# Computed antibody variants against the S4 domain-containing protein YaaA

The target was the bacterial S4 domain-containing protein YaaA, and the binder was an antibody Fv. The complex structures and the judgments of binding drawn from them were all computed, not measured. Residues are numbered sequentially along each chain.

Target sequence: MKLKIHTDYITLGQLLKKGDLIQSGGEAKGYLNSVEVLVNGEKDQRRGRKIRPGDVVETNGVRIEVE

Starting binder, heavy and light chains: VH: QVQLVQSGAEVKKPGASVKVSCKASGYNINSHAVHWVRQAPGQGLEWIGKILVFFGRKHFNQKFEDRATLTVDRSTSTVYMELSSLRSEDTAVYYCAKSLIQNMLYWGQGTTVTVSS VL: DIQMTQSPSSLSASVGDRVTITCRTSGNIHGDLAWYQQKPGKAPKLLIYNADSLADAVPSRFSGSGSGTDYTLTISSLQPEDFATYYCQHPYSSDRTFGGGTKVEIK

In silico complex, binder last:
């Protein structure tokens, strides 16, 4: 899947919300503690991780290419 | 193949409840939310709510909070929407929809619910 | 919460006309807007996401634009199969409301 962003970056928590994996930023911590998230092939649990165009996020059986 | 196949048409009396099923195939139902949207005859689209299937967490349009129930049976990949205390104005086509990236929706075929005395 | 105001509610146009439909929002949605097409008796179909991105298999005569609180759907040359109702949606509002719809009728 491809996610186009209109800013220099979004946080990993915002990306989870845009993927409809969580409803609010408050849910991000629970998600990240329960579900593996890979950013460019490496595990990341930080909801504040900056995700930029060119990054790839894999979680919950989906692959998200940020543009 | 992604498919959302909904249960058949229902006729109900005022005060009754209806439970509409939405069977998903072609994807892992835990990976995406399922939304419910209805459309009364000649009217626009009205969002009812969603279930975040992985967590079982539910979010509702305020209008439906007290009457709508969303559930999931992961073993059959099926989501259910139940609407209670039916009124004639609940007559509508009810759609389930799979969320896509950025909360875009892929829609089921719809289920007609008619509420009449 | 974000409210969606869609205009016009209906329009009539001839095949080949340029058609523009607007969606105004009660607050800045930063391009987080989708457009759906619905034909009578059918489920809605995604046309545009992220304000300006074409969904798969959507003809290039459809385009979206806008920013802030003002967004448009444009059909550059209306075709007979474009007779439908069009809806905008901001998918991140708590009530996930749709615009009121624009019915496009072909003269």
């Amino acid at each position: 899947m491809k996610l186009k962003i209109h800013t220099d970056y979004i946080t990993l928590g915002q990306l989870l919300k845009k993927g409809d994996l969580i409803q609010s930023g408050g849910e991000a911590k629970g998600y990240l503690n329960s579900v593996e998230v890979l950013v460019n092939g490496e595990k990341d649990q930080r909801r504040g991780r900056k995700i930029r165009p060119g990054d790839v996020v894999e979680t919950n059986g989906v692959r998200i290419e940020v543009e | 193949q992604v498919q959302l196949v909904q249960s058949g048409a229902e006729v109900k009396k005022p005060g009754a409840s209806v439970k509409v099923s939405c069977k998903a195939s072609g994807y892992n139902i835990n990976s995406h939310a399922v939304h419910w949207v209805r459309q009364a005859p000649g009217q626009g689209l009205e969002w009812i709510g969603k279930i975040l299937v992985f967590f079982g967490r539910k979010h509702f349009n305020q209008k439906f909070e007290d009457r709508a129930t969303l559930t999931v049976d992961r073993s059959t990949s099926t989501v259910y929407m139940e609407l209670s205390s039916l009124r004639s104005e609940d007559t509508a086509v009810y759609y389930c929809a799979k969320s896509l990236i950025q909360n875009m929706l892929y829609w089921g075929q719809g289920t007609t619910v008619t509420v009449s005395s | 919460d974000i409210q969606m105001t869609q205009s016009p509610s209906s329009l009539s146009a001839s095949v080949g006309d340029r058609v523009t439909i607007t969606c105004r929002t009660s607050g800045n949605i930063h391009g987080d807007l989708a457009w759906y097409q619905q034909k009578p008796g059918k489920a809605p179909k995604l046309l545009i996401y992220n304000a300006d991105s074409l969904a798969d298999a959507v003809p290039s005569r459809f385009s979206g634009s806008g920013s802030g609180t003002d967004y448009t759907l444009t059909i550059s040359s209306l075709q007979p199969e474009d007779f439908a109702t069009y809806y905008c949606q901001h998918p991140y509002s708590s009530d996930r409301t749709f615009g009121g719809g624009t019915k496009v009728e072909i003269k």

## Heavy Arg57Thr with light His30Asn

The heavy Arg57Thr and light His30Asn variant, set against the starting design, was predicted to be a stronger binder of the target. Heavy Arg57, in CDR-H2, had formed a salt bridge with target Glu27. Thr57 replaced it with a hydrogen bond to Glu27 and also touched target Gln23. In CDR-L1, light His30 had made only slight contact with target His6, whereas Asn30 packed against it and hydrogen-bonded through its backbone. The contacts did not show which replacement mattered more. Both were carried forward into the new reference.

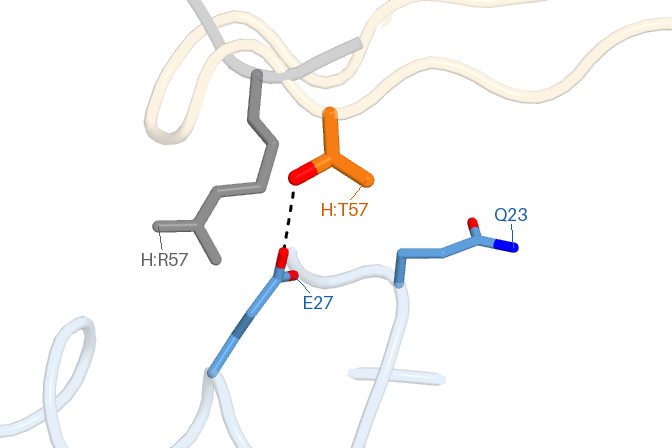
Heavy Arg57Thr near target Gln23 and Glu27, with the old side chain in gray, the new one in orange and the target residues in blue. Here and below, any dashes link polar atoms that lie close in one sampled model; the text follows the consensus of the predictions, so the two can differ.

## Heavy Ser99Asp with light Tyr49Trp

Predicted binding to the target under heavy Ser99Asp and light Tyr49Trp was impaired. Heavy Ser99, in CDR-H3, had hydrogen-bonded to target Asp20. Asp99 instead placed a second negative charge beside it, and repulsion probably contributed to the loss. Light Tyr49, a framework residue, had packed on target Met1 and Lys2 and bonded to the Lys2 backbone. Trp49 lost that bond and the Met1 contact, though it reached target Leu3. The reference stayed as it was.

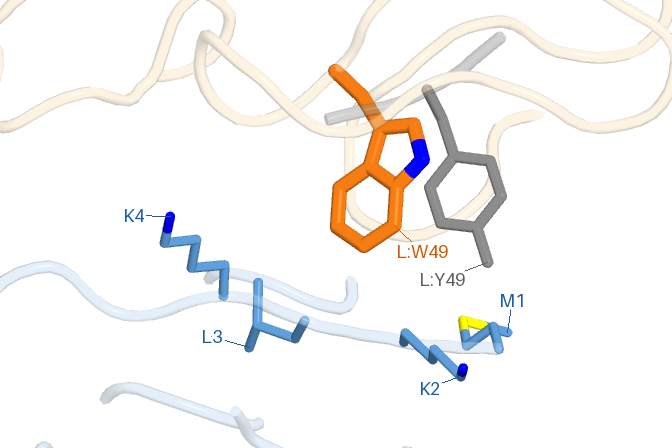
Light Tyr49Trp near target Met1, Lys2, Leu3 and Lys4.

## Heavy Leu52Ala with light Ser53Arg

Relative to the reference, heavy Leu52Ala and light Ser53Arg were predicted to make the interaction with the target stronger. In CDR-H2, the smaller Ala52 kept contact with target Ile22 and Gln23 but gave up Asp20 and Leu21. In CDR-L2, light Ser53 had hardly met the target, while Arg53 formed a salt bridge with target Glu67, despite lying near the like-charged Lys2. Light Asp52 lost its salt bridge with target Lys4. The contacts did not separate the two effects. Both replacements joined the reference.

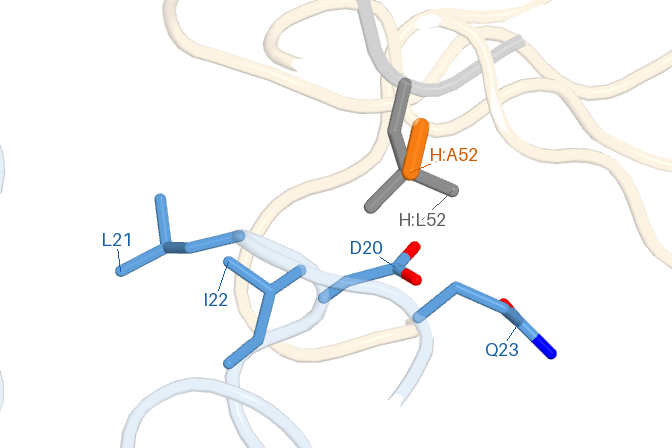
Heavy Leu52Ala near target Asp20, Leu21, Ile22 and Gln23.

## Heavy Ile101Phe with light Asn30Gly, Asp32Glu and Arg53Glu

Heavy Ile101Phe with light Asn30Gly, Asp32Glu and Arg53Glu, all within the binding region, was predicted to disfavor binding to the target strongly. In CDR-H3, Phe101 lost target Met1 while reaching Lys18 and Gly19. Light Glu32 exchanged its His6 contacts for a salt bridge with target Lys18, and Gly30 kept only a backbone hydrogen bond to His6. Light Glu53 paired with target Lys2 and Lys4 but sat near the like-charged Glu67, a possible source of repulsion. No single replacement could be blamed, and the reference was unchanged.

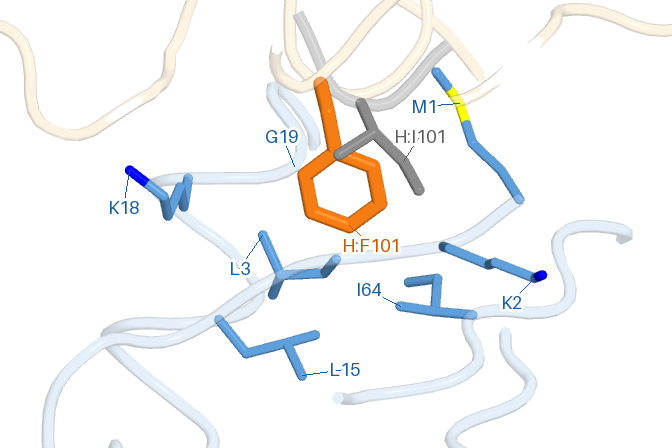
Heavy Ile101Phe near target Met1, Leu3, Lys18, Gly19 and Ile64.

## Heavy Ser31Lys with heavy Lys58Gln

Heavy Ser31Lys and Lys58Gln appeared, in the predictions, to impair binding to the target. Lys31, in CDR-H1, still packed on target Asn60 as Ser31 had. Position 58, in CDR-H2, had only marginal contact with target Gln23 before and after. Nearby, heavy His32 lost target Val62, while light Asp32 gained a salt bridge with target Lys18. These mixed changes did not clearly explain the result. The reference was retained.

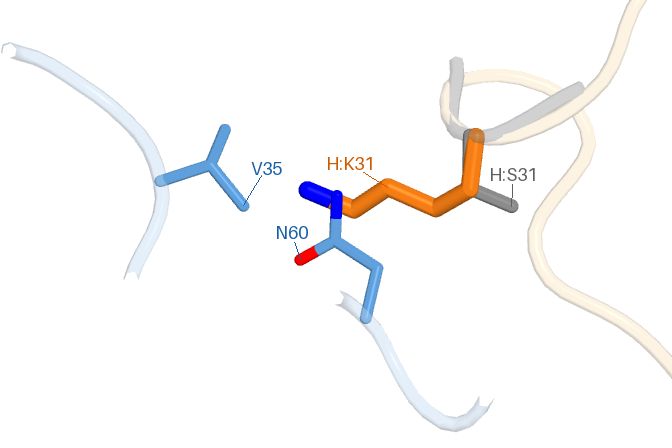
Heavy Ser31Lys near target Val35 and Asn60.

## Heavy Leu100Gln with light Arg53Ser

The heavy Leu100Gln and light Arg53Ser variant, set against the reference, was predicted to be a roughly equivalent binder of the target. In CDR-H3, Gln100 kept target Met1 but lost Val62. Light Ser53 gave up the salt bridge with target Glu67, along with the unfavorable closeness to Lys2. Those charge effects may have partly cancelled. Neither replacement was carried forward from this round.

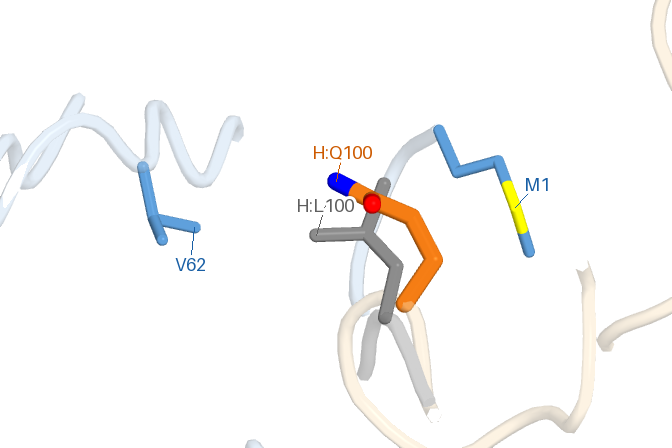
Heavy Leu100Gln near target Met1 and Val62.

## Heavy Lys50Tyr with light Asp32Gln

Predicted binding to the target under heavy Lys50Tyr and light Asp32Gln was severely impaired. In the reference, heavy Lys50, in CDR-H2, formed a salt bridge with target Asp20 and a hydrogen bond to Gln23, and light Asp32 bonded to target His6. The variant's modelled placement was too uncertain for its contacts to be read. Tyrosine carries no positive charge to pair with Asp20, which may have been part of the problem. The reference did not change.

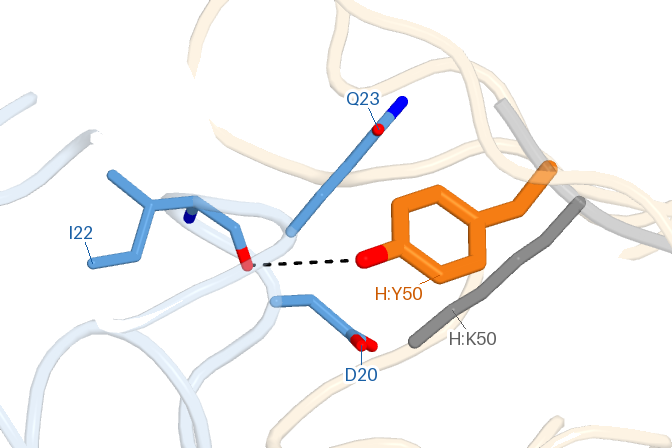
Heavy Lys50Tyr near target Asp20, Ile22 and Gln23.

## Heavy Lys50Trp, Phe55His and Asn103Leu with light Asp32Tyr

Relative to the reference, heavy Lys50Trp, Phe55His and Asn103Leu with light Asp32Tyr were predicted to make the interaction with the target much weaker. Heavy Phe55, in CDR-H2, had packed on target Ile22, Glu27, Gly30 and Tyr31, while Asn103 had only grazed Met1. Again, the variant gave no dependable set of contacts. Trp50, like Tyr50 before it, could not supply the positive charge facing target Asp20, a plausible but unisolated cause. The reference stood.

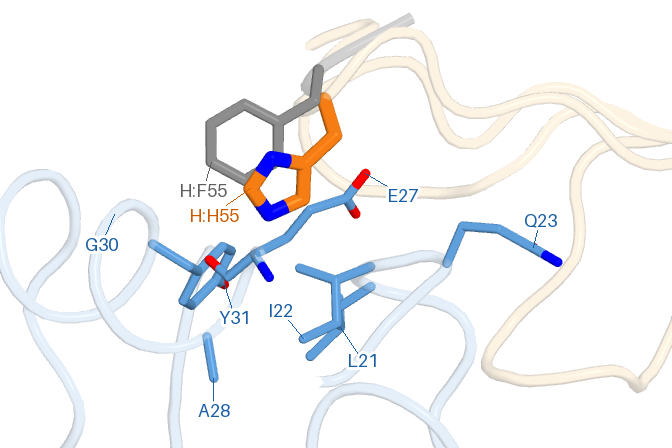
Heavy Phe55His, with the variant laid onto the earlier design's pose, near target Ile22, Glu27, Gly30 and Tyr31.

## Heavy Thr57Asp with light Asp32Glu

Heavy Thr57Asp and light Asp32Glu, within the binding region, were predicted to disfavor binding to the target. Heavy Asp57 still touched target Gln23 and Glu27, but its hydrogen bond to Glu27 gave way to two negative charges close together, a likely source of repulsion. Light Glu32 kept its His6 contacts and added a salt bridge with target Lys18, so its own contacts offered no obvious reason for the decline. The reference was kept.

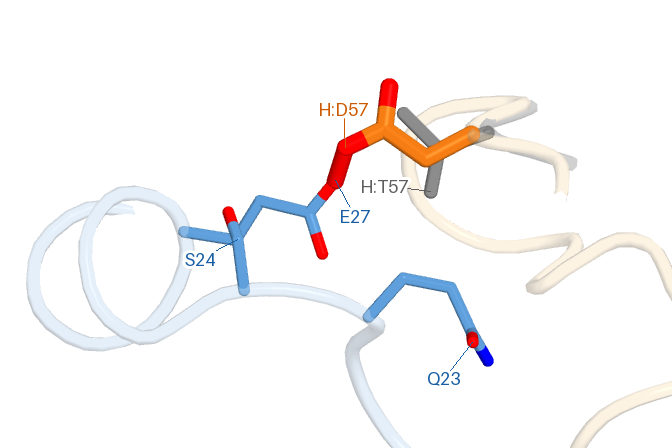
Heavy Thr57Asp near target Gln23, Ser24 and Glu27.

## Heavy Ser99Thr, Leu100Gln, Ile101Val and Gln102Val

Heavy Ser99Thr, Leu100Gln, Ile101Val and Gln102Val, all in CDR-H3, appeared in the predictions to improve binding to the target. Thr99 preserved the hydrogen bond to target Asp20. Gln100 kept Met1 but not Val62, and Val101 kept Met1 and Leu3 but not Ile64. Val102 lost hydrogen bonds to the backbone of target Lys17 and Lys18. The listed contacts therefore shrank, and they did not explain the gain. All four replacements entered the new reference.

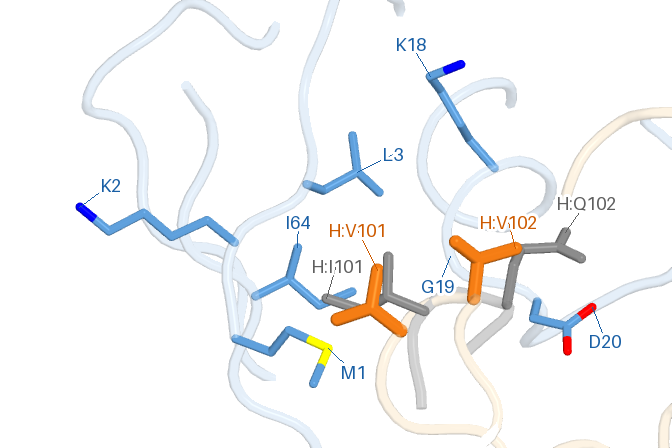
Heavy Ile101Val and Gln102Val near target Met1, Leu3, Lys18, Asp20 and Ile64.

## Heavy Thr99Asn and Asn103Val with light Tyr49Leu and Asn50Arg

The heavy Thr99Asn and Asn103Val, light Tyr49Leu and Asn50Arg variant, set against the reference, was predicted to be a far weaker binder of the target. Light Tyr49 and Asn50 had both hydrogen-bonded to the target's Lys2 backbone, and Asn50 also to Glu67. No reliable contacts could be read for the variant. Leucine's side chain cannot form hydrogen bonds, so the Tyr49 bond was probably lost, but the four effects remained tangled. The reference was unaltered.

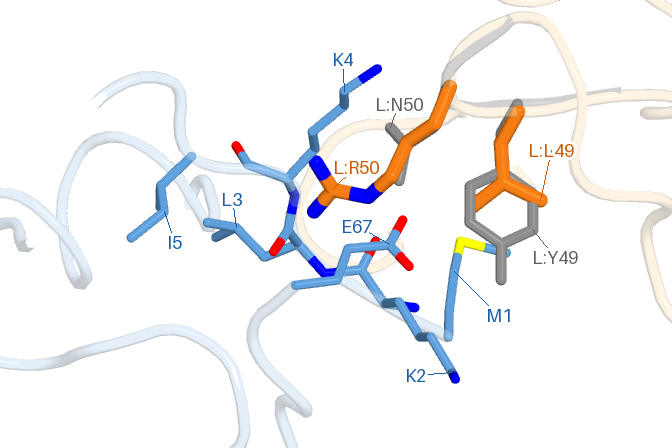
Light Asn50Arg and Tyr49Leu, with the variant laid onto the earlier design's pose, near target Met1, Lys2, Lys4 and Glu67.

## Heavy Asn28Arg and Thr99Ile with light Asn30Gly and Tyr49Asn

Predicted binding to the target under heavy Asn28Arg and Thr99Ile with light Asn30Gly and Tyr49Asn was severely impaired. Heavy Asn28 had scarcely met target Asn60, but Thr99 bonded to Asp20, light Asn30 packed on His6, and light Tyr49 held Met1 and Lys2. The variant's interface was not modelled securely enough to compare. Isoleucine's side chain cannot hydrogen-bond to Asp20, one possible contributor among four. None of the replacements was adopted.

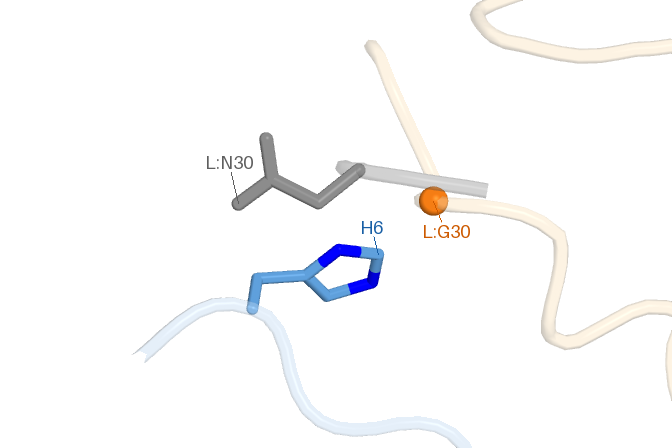
Light Asn30Gly near target His6.

## Heavy Phe54Leu with light Asp52Asn

Relative to the reference, heavy Phe54Leu and light Asp52Asn were predicted to make the interaction with the target weaker. In CDR-H2, Phe54 had packed on target Tyr31, Ser34 and Val35, while Leu54 kept only Tyr31. The smaller, non-aromatic side chain probably covered less of the target. Light position 52 had no steady target contact with either residue, which pointed towards position 54 without proving it. The reference remained in place.

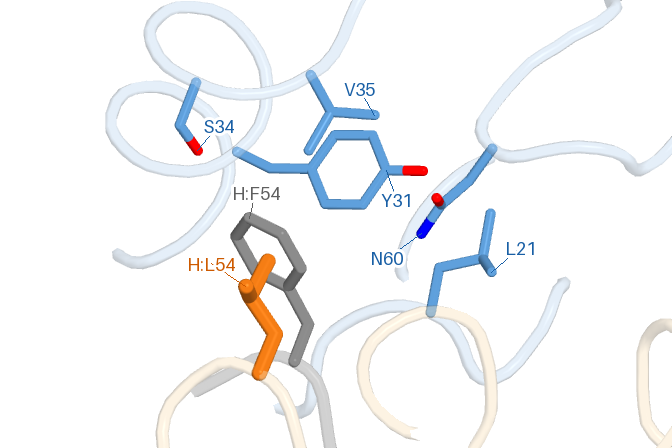
Heavy Phe54Leu near target Tyr31, Ser34 and Val35.

## Heavy Ala33Asn with heavy Ala52Leu

Heavy Ala33Asn and Ala52Leu, within the binding region, were predicted to disfavor binding to the target. Asn33, in CDR-H1, gained hydrogen bonds to target Asp20, including its backbone. Leu52 added Asp20 and Gln23 to its contact with Ile22. Heavy His32, however, lost target Val62. The extra contacts did not bring a better prediction; crowding by two larger side chains is one possible reason. The reference was maintained.

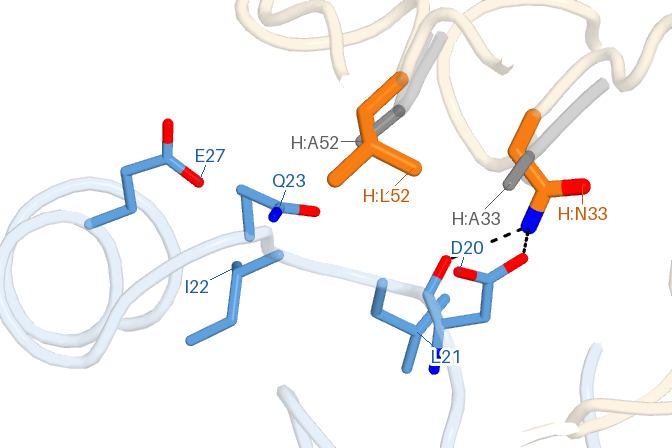
Heavy Ala52Leu and Ala33Asn near target Asp20, Ile22 and Gln23.

## Heavy Lys50Arg with light Asn30Ser

Heavy Lys50Arg and light Asn30Ser appeared, in the predictions, to impair binding to the target. Arg50 preserved both the salt bridge with target Asp20 and the hydrogen bond to Gln23, and packed on Asp20 as well. Light Ser30 still packed on target His6 and gained a backbone hydrogen bond to it. The contacts therefore gave no explanation for the decline. Lys50 and Asn30 stayed in the reference.

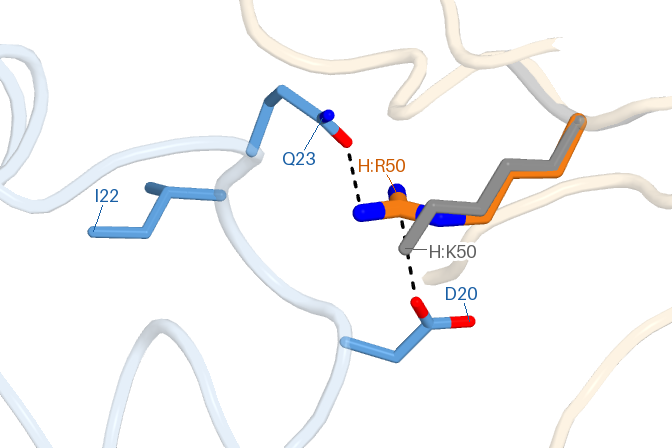
Heavy Lys50Arg near target Asp20, Ile22 and Gln23.

## Heavy Ala33Asn with heavy Phe54Leu

The heavy Ala33Asn and Phe54Leu variant, set against the reference, was predicted to be a weaker binder of the target. Asn33 again hydrogen-bonded to target Asp20, and Leu54 again lost Ser34 and Val35. Heavy Ala52 and Phe55 also lost contact with target Ile22. Reduced nonpolar coverage may have outweighed the added polar contacts. The reference was left alone.

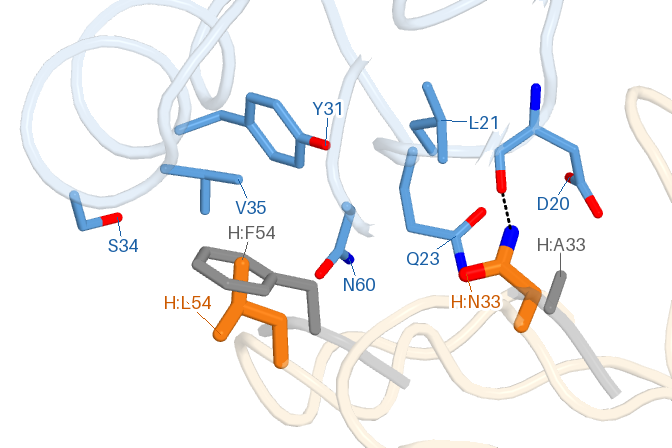
Heavy Phe54Leu and Ala33Asn near target Asp20, Tyr31, Ser34 and Val35.

## Heavy Ala33Thr, Ala52Leu, Thr57Arg and Val102Gly

Predicted binding to the target under heavy Ala33Thr, Ala52Leu, Thr57Arg and Val102Gly was severely impaired. Arg57 restored a salt bridge with target Glu27, and Thr33 formed a hydrogen bond to the Asp20 backbone. Yet Phe54 lost target Tyr31, and Phe55 lost Ile22 and Glu27. That reduced aromatic contact may have contributed, although no replacement was isolated. The reference did not move.

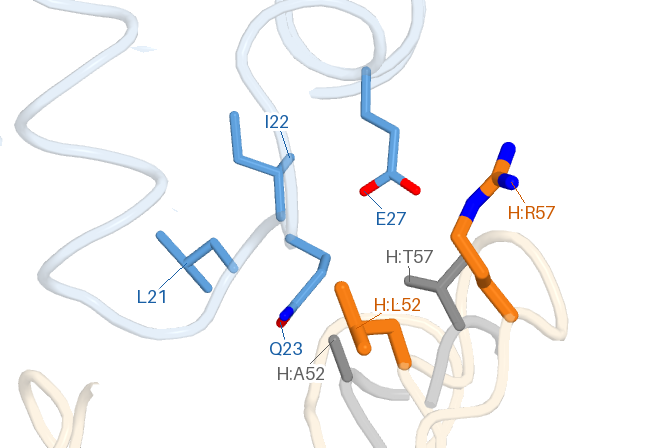
Heavy Ala52Leu and Thr57Arg near target Leu21, Ile22, Gln23 and Glu27.

## The best design overall

The best design was the one reached with the four CDR-H3 replacements. It combined heavy Leu52Ala, Arg57Thr, Ser99Thr, Leu100Gln, Ile101Val and Gln102Val with light His30Asn and Ser53Arg. It was predicted to bind far better than the starting design, with moderate confidence in its modelled interface.

Best binder, heavy and light chains: VH: QVQLVQSGAEVKKPGASVKVSCKASGYNINSHAVHWVRQAPGQGLEWIGKIAVFFGTKHFNQKFEDRATLTVDRSTSTVYMELSSLRSEDTAVYYCAKTQVVNMLYWGQGTTVTVSS VL: DIQMTQSPSSLSASVGDRVTITCRTSGNINGDLAWYQQKPGKAPKLLIYNADRLADAVPSRFSGSGSGTDYTLTISSLQPEDFATYYCQHPYSSDRTFGGGTKVEIK

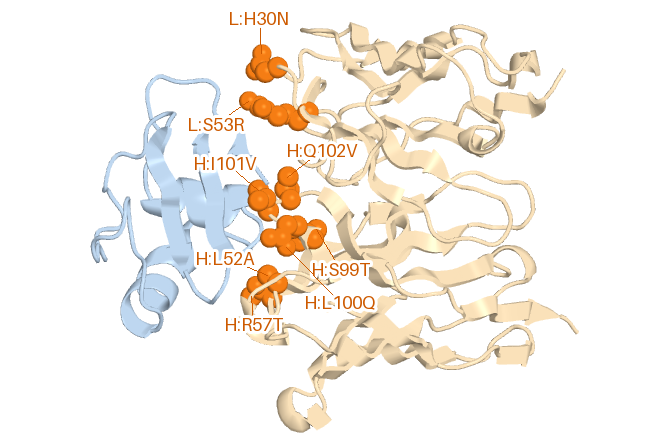
The whole final complex, with the target in pale blue, the binder in pale orange and the side chains that differ from the start as orange spheres.

## What this target wants from a binder

The predictions favored a heavy chain that meets target Asp20 with a positive charge and a small hydroxyl side chain. Lys50 was the best residue tried at its position: Tyr and Trp came with severe losses, and even Arg with a plain one. At position 99, Ser and Thr both served, while Asp, Asn and Ile all appeared in weaker variants.

Beside this polar site, the predictions favored keeping aromatic Phe54 and Phe55 over target Ile22 and Tyr31. Leu54 featured in two weaker variants. Small Ala52 was preferred to Leu in every combination tried, and Thr57 to Arg or Asp near target Glu27. At position 101, Ile or Val looked safer than Phe against Met1 and Leu3.

On the light chain, Tyr49 and Asn50 were best kept for the Lys2 backbone, as was Asp32 near target His6 and Lys18. Asn30 suited His6. Arg53 could pair with Glu67 but seemed dispensable, since Ser53 appeared in a roughly equal variant.

The main things to avoid were acids beside target Asp20 or Glu27 and the loss of Lys50's charge. Added contacts alone were a poor guide. Because every round combined replacements, these preferences remain tentative.